User: The target is a C-X-C motif chemokine 11-like protein from Cyprinidae, and the starting binder is a nanobody of 124 residues. I number both sequentially along the chains shown.
Target sequence: MEVEGQNKFHKGRCLCADKGVDVVLPKNIEKFEIIPPSPSCGKQEIIVTLKSTERKCLNPESKFTQNFIKRALEKI
Starting binder: QVQLVESGGGLVQAGGSLRLSCAASRRLSDFNLMAWFRQAPGKEREFVAKILIIFGSTTYGDSVKGRFTISRDKGKNTVYLQMDSLKPEDTAVYYCAALEAGEVDLDSVELNYWGQGTQVTVSS

The two are predicted to dock like this:
Amino acid sequence: MEVEGQNKFHKGRCLCADKGVDVVLPKNIEKFEIIPPSPSCGKQEIIVTLKSTERKCLNPESKFTQNFIKRALEKI
Amino acid sequence: QVQLVESGGGLVQAGGSLRLSCAASRRLSDFNLMAWFRQAPGKEREFVAKILIIFGSTTYGDSVKGRFTISRDKGKNTVYLQMDSLKPEDTAVYYCAALEAGEVDLDSVELNYWGQGTQVTVSS
């Protein structure tokens, strides 16, 4: 059970309880969302939705995360 | 309702330089990326340059690498395209485009805002 009180830190309304995972299997990813810092959450958040419908927070500073976003947006 | 307004186009001699600006009606952090495209008459639209807003990383089309530089000024909500060593082949309408922040489906990624374009003409 996630402890909402320390994430009140969710002191604001961050979606991610911590910095997020450093890596996921890219083939499992269906969608992503980049959420900039805001009054409701002072940190950068990157959230992926997996094909299983599970949502996971990615660590924005990890090499996997940066490469994944770059490759996903390369199609443009 | 996002607006992108390009400026800085014009007529220039080959070997010259121009700087294009794309002013956005929102903060740059409201976008996943911003990009420049160009289209010459009778040709398909060509990718020129893009910048990923979150990381600041840049990518260029092969025909402009080493000559063009994309940059941003977050305080002015503006993205620039510095074009050096211009050639007649660079003559085109240049468009600024952006992908708004929000959920992105990996199967259907496309830019959702486009400016009206600015004409660049390079004379021989």
Where does the binder sit, and what holds it there?

Model: It covers the target's strand from Glu30 to Ile34, nearby Ile46 and Thr49, and the C-terminal helix from Gln66 to the chain end at Ile76. All of this is modelled: structures and binding outcomes alike are computed, and none has been measured.

In the starting model, the binder's CDR3 runs along the target strand. Its Val104 and Leu106 make backbone hydrogen bonds with target Phe32 and Glu30, while its Glu103 forms a salt bridge with target Lys31. Binder residues Leu33 in CDR1 and Leu52 and Phe55 in CDR2 cover the helix. Ile54, also in CDR2, reaches target Ile34, Gln44 and Ile46. Val109 and Leu111, late in CDR3, pack against target Ile76.

User: Take phenylalanine 55 to proline with valine 104 to isoleucine. How would you characterise the predicted binding outcome?

Model: Phenylalanine 55 to proline with valine 104 to isoleucine is predicted to impair binding, so the baseline stays as it was. The binder's Phe55 packs on target Gln66 and Ile69; Pro55 only grazes target Gln44. Ile104 keeps both the packing and the backbone pairing with target Phe32. Losing a large aromatic from the helix is the likelier cause, though the two edits aren't separated.

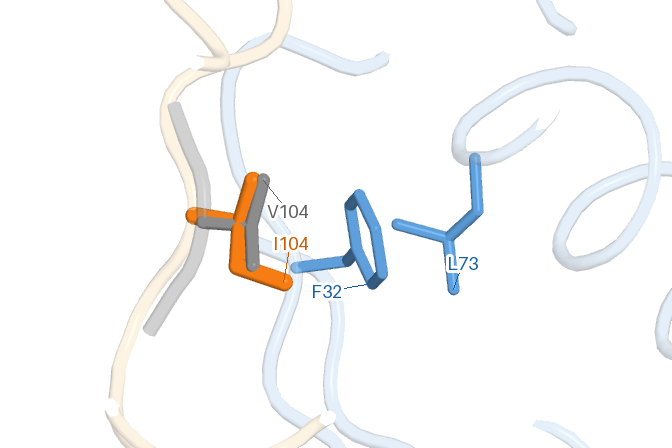
Close-up of valine 104 to isoleucine, with the old side chain in gray, the new one in orange and target Phe32 and Leu73 in blue. Throughout, dashed lines are the polar contacts of just the one model drawn; the text counts only contacts that most of the models share.

User: Next, serine 57 to proline in CDR2 and leucine 111 to serine in CDR3. Is this a worse binder than the baseline?

Model: Yes, serine 57 to proline with leucine 111 to serine is predicted to bind far worse, and neither edit is kept. The binder's Leu111 packs on target Ile76, whereas Ser111 merely brushes it. Ser57 has only a faint contact with target Lys70, and Pro57 has none. A small polar side chain probably suits target Ile76 poorly, but the proline may contribute.

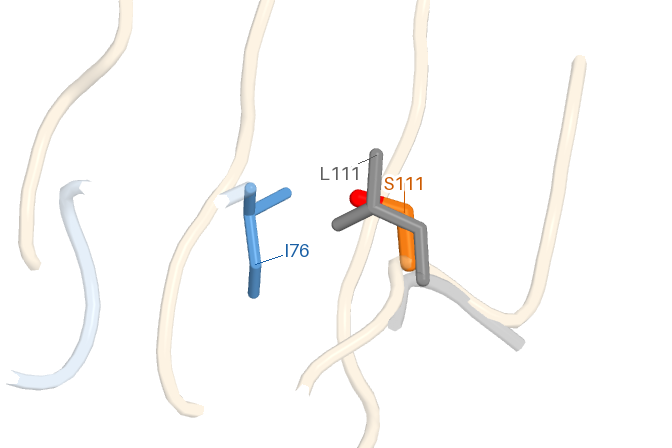
Close-up of leucine 111 to serine beside target Ile76.

User: Now leucine 33 to valine and leucine 106 to valine. Would this variant bind better or worse than the baseline?

Model: Better, by prediction: leucine 33 to valine and leucine 106 to valine are both carried forward. The binder's Val33 still packs on target Leu73 and Ile76. Val106 still packs on target Ile29, Glu30, Phe32 and Phe68, keeps its backbone pairing with Glu30, and adds a backbone hydrogen bond to target Lys75. The smaller side chains may let the loop settle closer, but which edit matters more is unresolved.

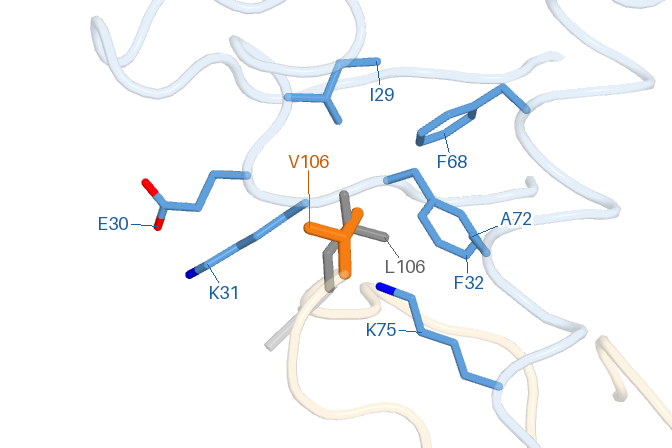
Close-up of leucine 106 to valine, with target Ile29, Glu30, Lys31, Phe32, Phe68, Ala72 and Lys75.

User: On that new baseline, try lysine 50 to tyrosine and valine 104 to glutamine. What is the predicted outcome?

Model: Lysine 50 to tyrosine with valine 104 to glutamine leaves predicted binding about unchanged, so the baseline stands. The binder's Lys50, in CDR2, uses its side chain to hydrogen-bond to the backbone of target Leu73. Tyr50 bonds to the backbone of target Gln66 instead and packs on Ile69, Lys70 and Leu73. Gln104 keeps the contacts with target Phe32. The whole pose shifts and the binder's Val33 leaves the helix, so gains and losses may roughly cancel.

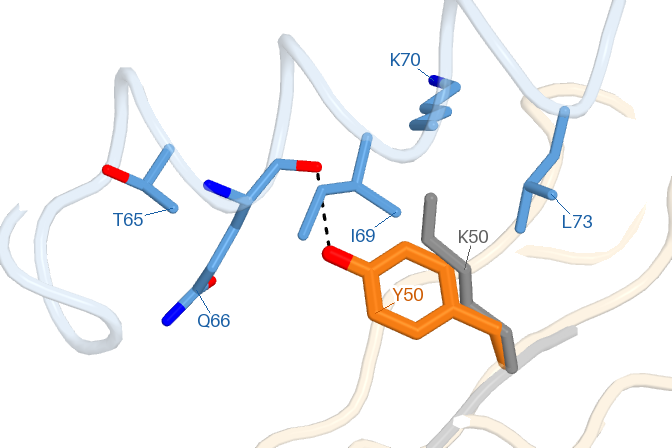
Close-up of lysine 50 to tyrosine, the old binder laid onto the new pose, with target Thr65, Gln66, Ile69, Lys70 and Leu73.

User: Consider leucine 52 to aspartate, leucine 99 to serine and glutamate 103 to valine together. Is the result a worse binder than the baseline?

Model: Yes, leucine 52 to aspartate, leucine 99 to serine and glutamate 103 to valine are together predicted to bind far worse; none is kept. The binder's Leu52 packs on target Lys70 and Leu73, while Asp52 keeps only Leu73. Ser99, in CDR3, still just grazes the helix end. Val103 packs on target Lys31 and Glu33 but cannot keep the salt bridge with Lys31. Lost greasy contact and lost charge pairing both plausibly hurt.

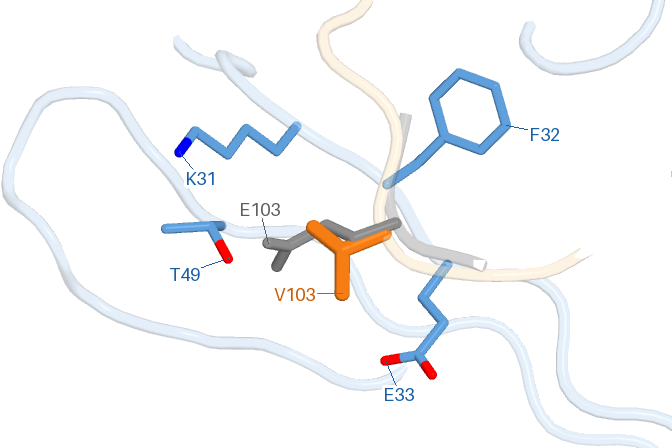
Close-up of glutamate 103 to valine, with target Lys31, Phe32, Glu33 and Thr49.

User: What about serine 29 to aspartate, glutamate 103 to arginine and serine 108 to asparagine? Better or worse than the baseline?

Model: Serine 29 to aspartate, glutamate 103 to arginine and serine 108 to asparagine are predicted to make a far worse binder, so the baseline is unchanged. The binder's Glu103 pairs with target Lys31. Arg103 pairs with target Glu33 instead, but lies near target Arg55, a like charge that may offset the gain. Asp29, in CDR1, still packs on target Pro36, and residue 108 touches nothing steadily either way.

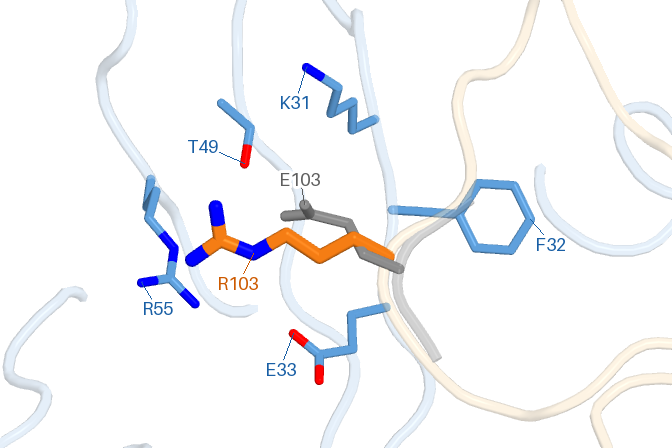
Close-up of glutamate 103 to arginine, with target Lys31, Phe32, Glu33, Thr49 and Arg55.

User: Try isoleucine 54 to valine with glutamate 103 to serine. How does predicted binding change?

Model: Isoleucine 54 to valine with glutamate 103 to serine is predicted to impair binding, and the baseline holds. The binder's Val54 keeps target Ile34 and Gln44 but loses Ile46, as might be expected of a shorter side chain. Ser103 replaces the salt bridge to target Lys31 with glancing contacts. Either loss could matter.

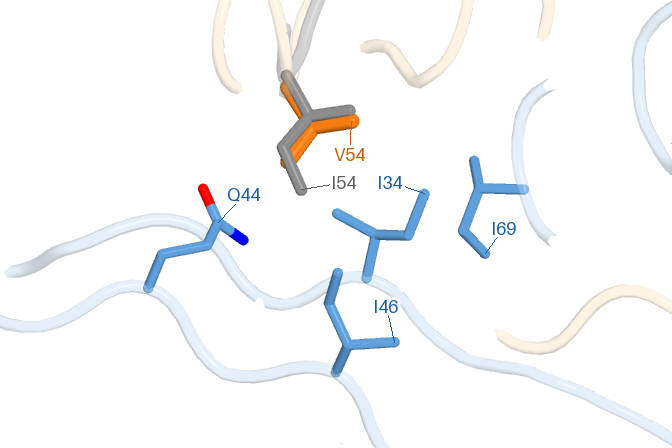
Close-up of isoleucine 54 to valine, with target Ile34, Gln44, Ile46 and Ile69.

User: Then isoleucine 54 to tryptophan with valine 106 to arginine. Is this a worse binder than the baseline?

Model: Yes, isoleucine 54 to tryptophan with valine 106 to arginine is predicted to be far worse, and neither edit stays. The binder's Trp54 gives up target Ile46 for Pro37. Arg106 keeps the backbone pairing with target Glu30 and packing on Phe68, but loses Ile29, Phe32 and the bond to Lys75. Its side chain gains a hydrogen bond to the backbone of target Pro26. A long charged group is probably a poor replacement for valine in this greasy spot.

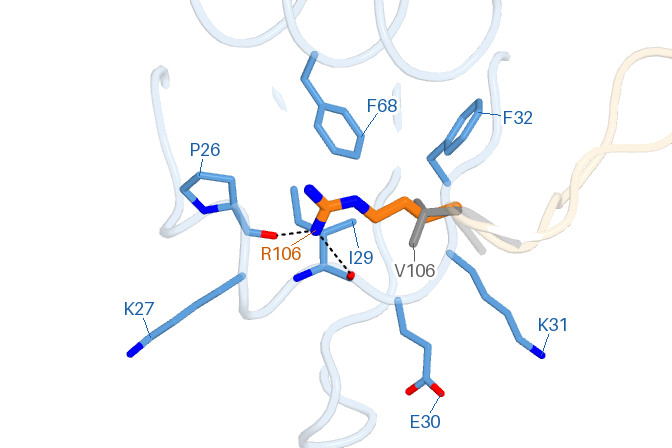
Close-up of valine 106 to arginine, with target Pro26, Lys27, Ile29, Glu30, Lys31, Phe32 and Phe68.

User: Take valine 33 to proline, valine 104 to isoleucine and valine 109 to isoleucine. Would it bind better or worse than the baseline?

Model: Valine 33 to proline, valine 104 to isoleucine and valine 109 to isoleucine are predicted to bind far worse, so the baseline remains. The edited positions don't show why. The binder's Pro33 still packs on target Leu73 and Ile76, Ile104 still pairs with Phe32, and Ile109 extends from Ile76 to Phe32, Ala72 and Leu73. Elsewhere, the binder's Ile54 loses target Ile34 and its Glu103 loses the salt bridge with Lys31. The contacts leave the size of the drop unexplained.

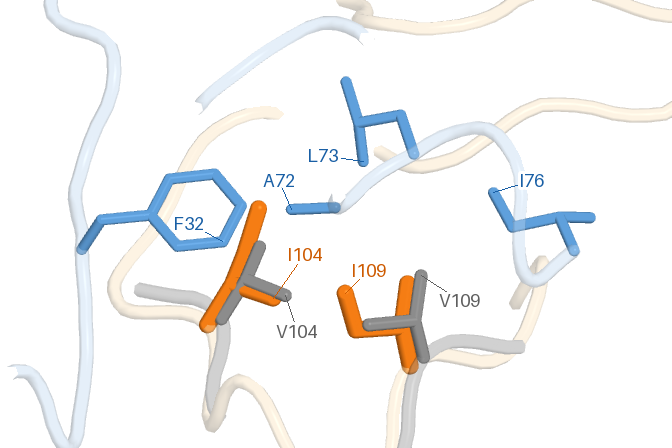
Close-up of valine 109 to isoleucine and valine 104 to isoleucine, with target Phe32, Ala72, Leu73 and Ile76.

User: Now glycine 102 to histidine and valine 106 to isoleucine, both in CDR3. What is the predicted effect?

Model: Glycine 102 to histidine with valine 106 to isoleucine is predicted to impair binding, and the baseline is kept. The binder's Ile106 retains its backbone bonds to target Glu30 and Lys75 but no longer packs on Ile29 or Phe32. His102 only grazes the strand, as Gly102 does, while neighbouring Glu103 loses its salt bridge with target Lys31. Extra bulk in this tight stretch may be the problem, at either position.

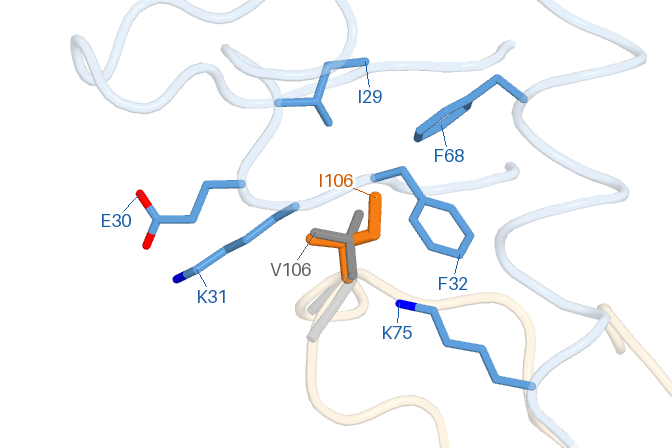
Close-up of valine 106 to isoleucine, with target Ile29, Glu30, Lys31, Phe32, Phe68 and Lys75.

User: Serine 29 to arginine and leucine 52 to glycine: is that a worse binder than the baseline?

Model: Yes, serine 29 to arginine with leucine 52 to glycine is predicted to bind far worse, and the baseline doesn't move. The binder's Leu52 packs on target Lys70 and Leu73; Gly52, with no side chain to offer, makes no steady contact. Arg29 still packs on target Pro36. The loss at 52 is the likelier reason, though Glu103 also loses its salt bridge with target Lys31.

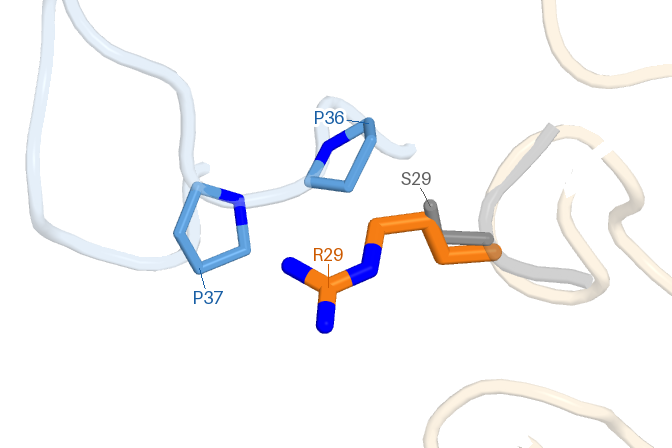
Close-up of serine 29 to arginine, with target Pro36 and Pro37.

User: Try alanine 101 to glycine, aspartate 107 to serine and serine 108 to arginine. Better or worse than the baseline?

Model: Better, by prediction: alanine 101 to glycine, aspartate 107 to serine and serine 108 to arginine all join the baseline. Yet these CDR3 residues hardly meet the target. The binder's Ala101 grazes target Ile34 and its Asp107 grazes Lys75; Gly101 and Ser107 make no steady contact, nor does residue 108 before or after. The contacts don't explain the gain, and no single edit can be credited.

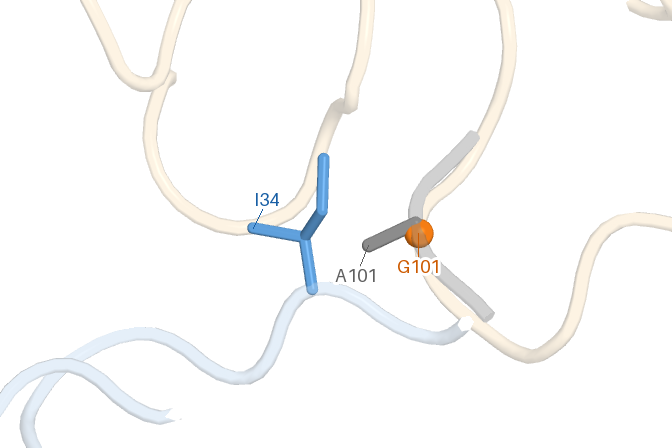
Close-up of alanine 101 to glycine near target Ile34.

User: From there, serine 29 to aspartate, aspartate 105 to arginine and asparagine 112 to aspartate. What is the predicted outcome?

Model: Serine 29 to aspartate, aspartate 105 to arginine and asparagine 112 to aspartate are predicted to impair binding, so none is adopted. The binder's Asp105 grazes target Glu30 and Lys31. Arg105 forms a salt bridge with Glu30 but sits near the like charge of Lys31. Asp29 loosens its hold on target Pro36, and residue 112 has no steady contact either way. CDR2 also loses contacts with target Lys70, Ile46 and the backbone of Glu74, which may outweigh the new salt bridge.

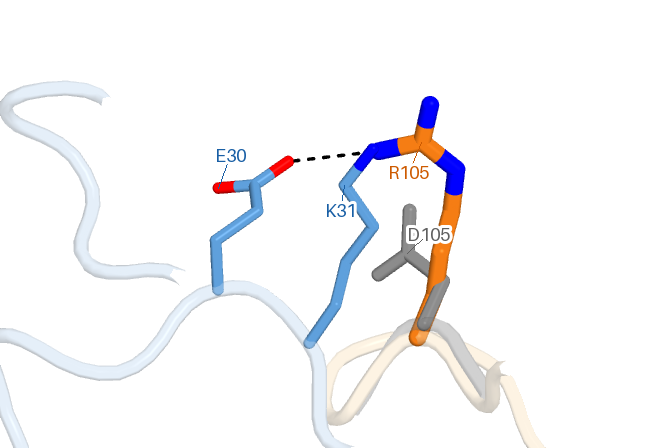
Close-up of aspartate 105 to arginine, with target Glu30 and Lys31.

User: Serine 29 to leucine, isoleucine 54 to methionine and glycine 102 to arginine: worse than the baseline?

Model: Yes, serine 29 to leucine, isoleucine 54 to methionine and glycine 102 to arginine are predicted to bind far worse; the baseline stands. The binder's Met54 swaps target Ile46 for Pro36, Leu29 still packs on Pro36, and Arg102 only skims target Phe32 and Glu33. The binder's Glu103 loses its salt bridge with target Lys31, perhaps disturbed by the bulky, charged neighbour at 102.

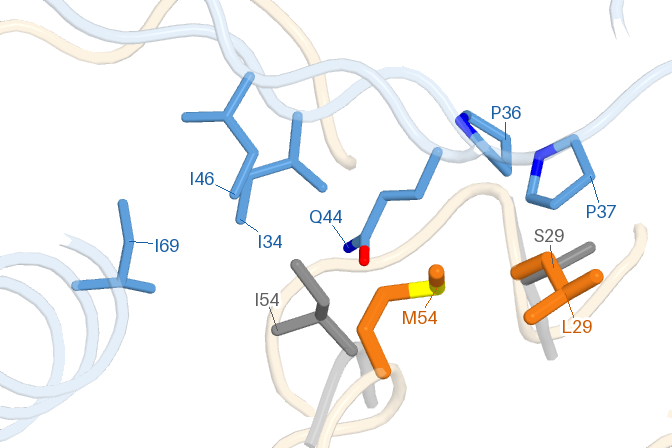
Close-up of isoleucine 54 to methionine and serine 29 to leucine, with target Ile34, Pro36, Pro37, Gln44, Ile46 and Ile69.

User: Now serine 29 to aspartate, glycine 56 to aspartate and aspartate 105 to arginine. Would it bind better or worse than the baseline?

Model: Neither: serine 29 to aspartate, glycine 56 to aspartate and aspartate 105 to arginine are predicted to bind about as well as the baseline, which is retained. The binder's Arg105 again pairs with target Glu30 near Lys31, so attraction and repulsion may balance. Asp29 only brushes target Pro36, and Asp56, in CDR2, makes no steady contact. Asp29 and Arg105 therefore look tolerable in this combination.

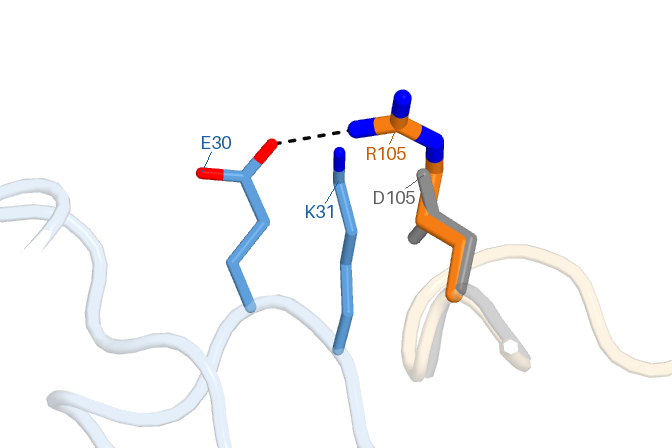
Close-up of aspartate 105 to arginine in this variant, with target Glu30 and Lys31.

User: What does serine 29 to glycine, valine 33 to aspartate and aspartate 105 to asparagine do to predicted binding?

Model: Serine 29 to glycine, valine 33 to aspartate and aspartate 105 to asparagine are predicted to impair binding badly, and the baseline is unchanged. The binder's Val33 packs on target Leu73 and Ile76, whereas Asp33 barely meets them. A charged group is a poor match for those greasy residues, the likeliest reason. Gly29 loosens from target Pro36, and Asn105 grazes the strand much as Asp105 does.

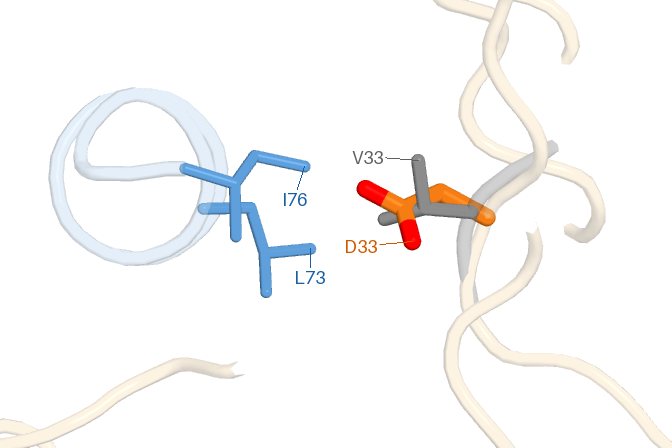
Close-up of valine 33 to aspartate, with target Leu73 and Ile76.

User: Glycine 56 to aspartate, glutamate 100 to glycine and leucine 111 to alanine: is this a worse binder than the baseline?

Model: No, glycine 56 to aspartate, glutamate 100 to glycine and leucine 111 to alanine are predicted to bind better, and all three are carried forward. The binder's Ala111 only grazes target Ile76, where Leu111 packs. Residues 56 and 100 make no steady contact before or after. Meanwhile the binder's Val109 gains packing on target Lys75, and its Lys50 side chain reaches the backbone of Ile76. Those gains may compensate, but the edits aren't separated.

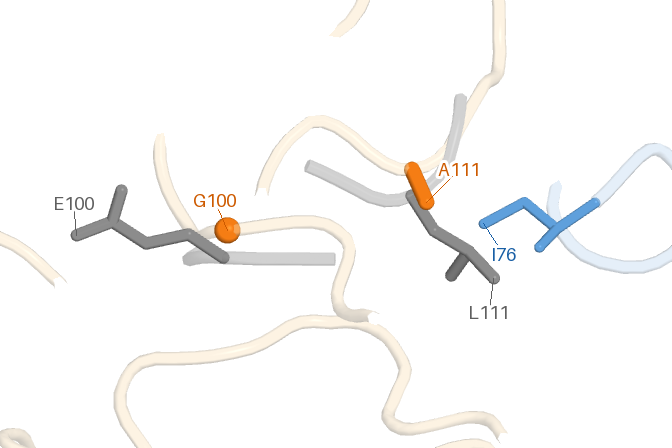
Close-up of leucine 111 to alanine and glutamate 100 to glycine, with target Ile76.

User: On this baseline, glycine 102 to arginine and valine 109 to leucine. Better or worse?

Model: Glycine 102 to arginine with valine 109 to leucine is predicted to bind far worse, so the baseline stays. The binder's Val109 packs on target Leu73, Lys75 and Ile76; Leu109 keeps Lys75 but trades the others for Phe32 and Ala72. Nearby Val106 loses target Phe68 and its backbone bond to Lys75. The larger leucine may crowd the loop, though Arg102 could share the blame.

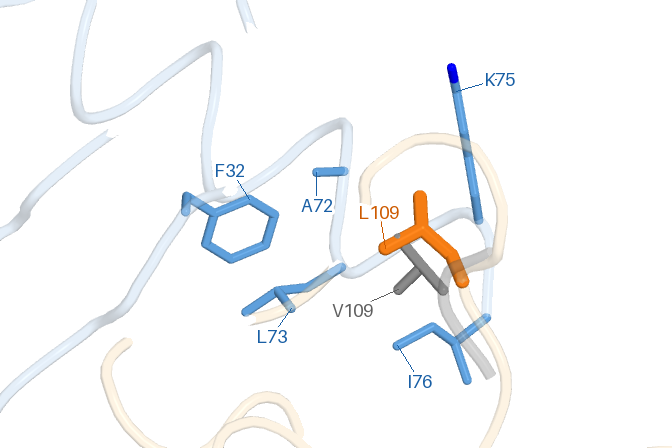
Close-up of valine 109 to leucine, with target Phe32, Ala72, Leu73, Lys75 and Ile76.

User: Across all of these, which design comes out best?

Model: The one with leucine 33 and leucine 106 to valine, alanine 101 to glycine, aspartate 107 to serine, serine 108 to arginine, glycine 56 to aspartate, glutamate 100 to glycine and leucine 111 to alanine. It is predicted to bind far better than the starting binder.
Final binder: QVQLVESGGGLVQAGGSLRLSCAASRRLSDFNVMAWFRQAPGKEREFVAKILIIFDSTTYGDSVKGRFTISRDKGKNTVYLQMDSLKPEDTAVYYCAALGGGEVDVSRVEANYWGQGTQVTVSS

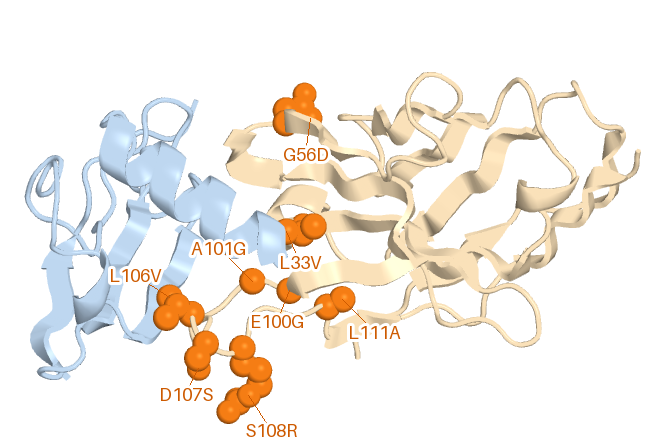
The whole final complex, with the target in pale blue, the binder in pale orange and the side chains that differ from the start as orange spheres.

User: So what does this target want from a binder?

Model: The predictions favor greasy side chains against the helix and a CDR3 that pairs with the strand. On the binder, valine at 33, leucine at 52 and phenylalanine at 55 suit the helix, and aspartate at 33 or 52, or glycine at 52, looks worth avoiding. Isoleucine at 54 is favored for reaching target Ile46; valine, tryptophan and methionine all lose that contact in losing variants. Position 50 seems to accept lysine or tyrosine.

In CDR3, position 106 favors valine over isoleucine or arginine. At 104 the backbone pairing persists whichever side chain is there, and glutamine appears tolerable. Glutamate at 103 is the safest choice near target Lys31, since valine, arginine and serine all appear in losing variants. Valine at 109 is favored over leucine, and perhaps over isoleucine. Alanine is accepted at 111, while serine there is suspect. Glycine at 102 is best left alone: histidine and arginine appear only in losing variants.

Most of these edits came in groups, so the lessons are leads rather than proofs. Some predicted gains also came from residues with little or no target contact, which a contact list alone would miss.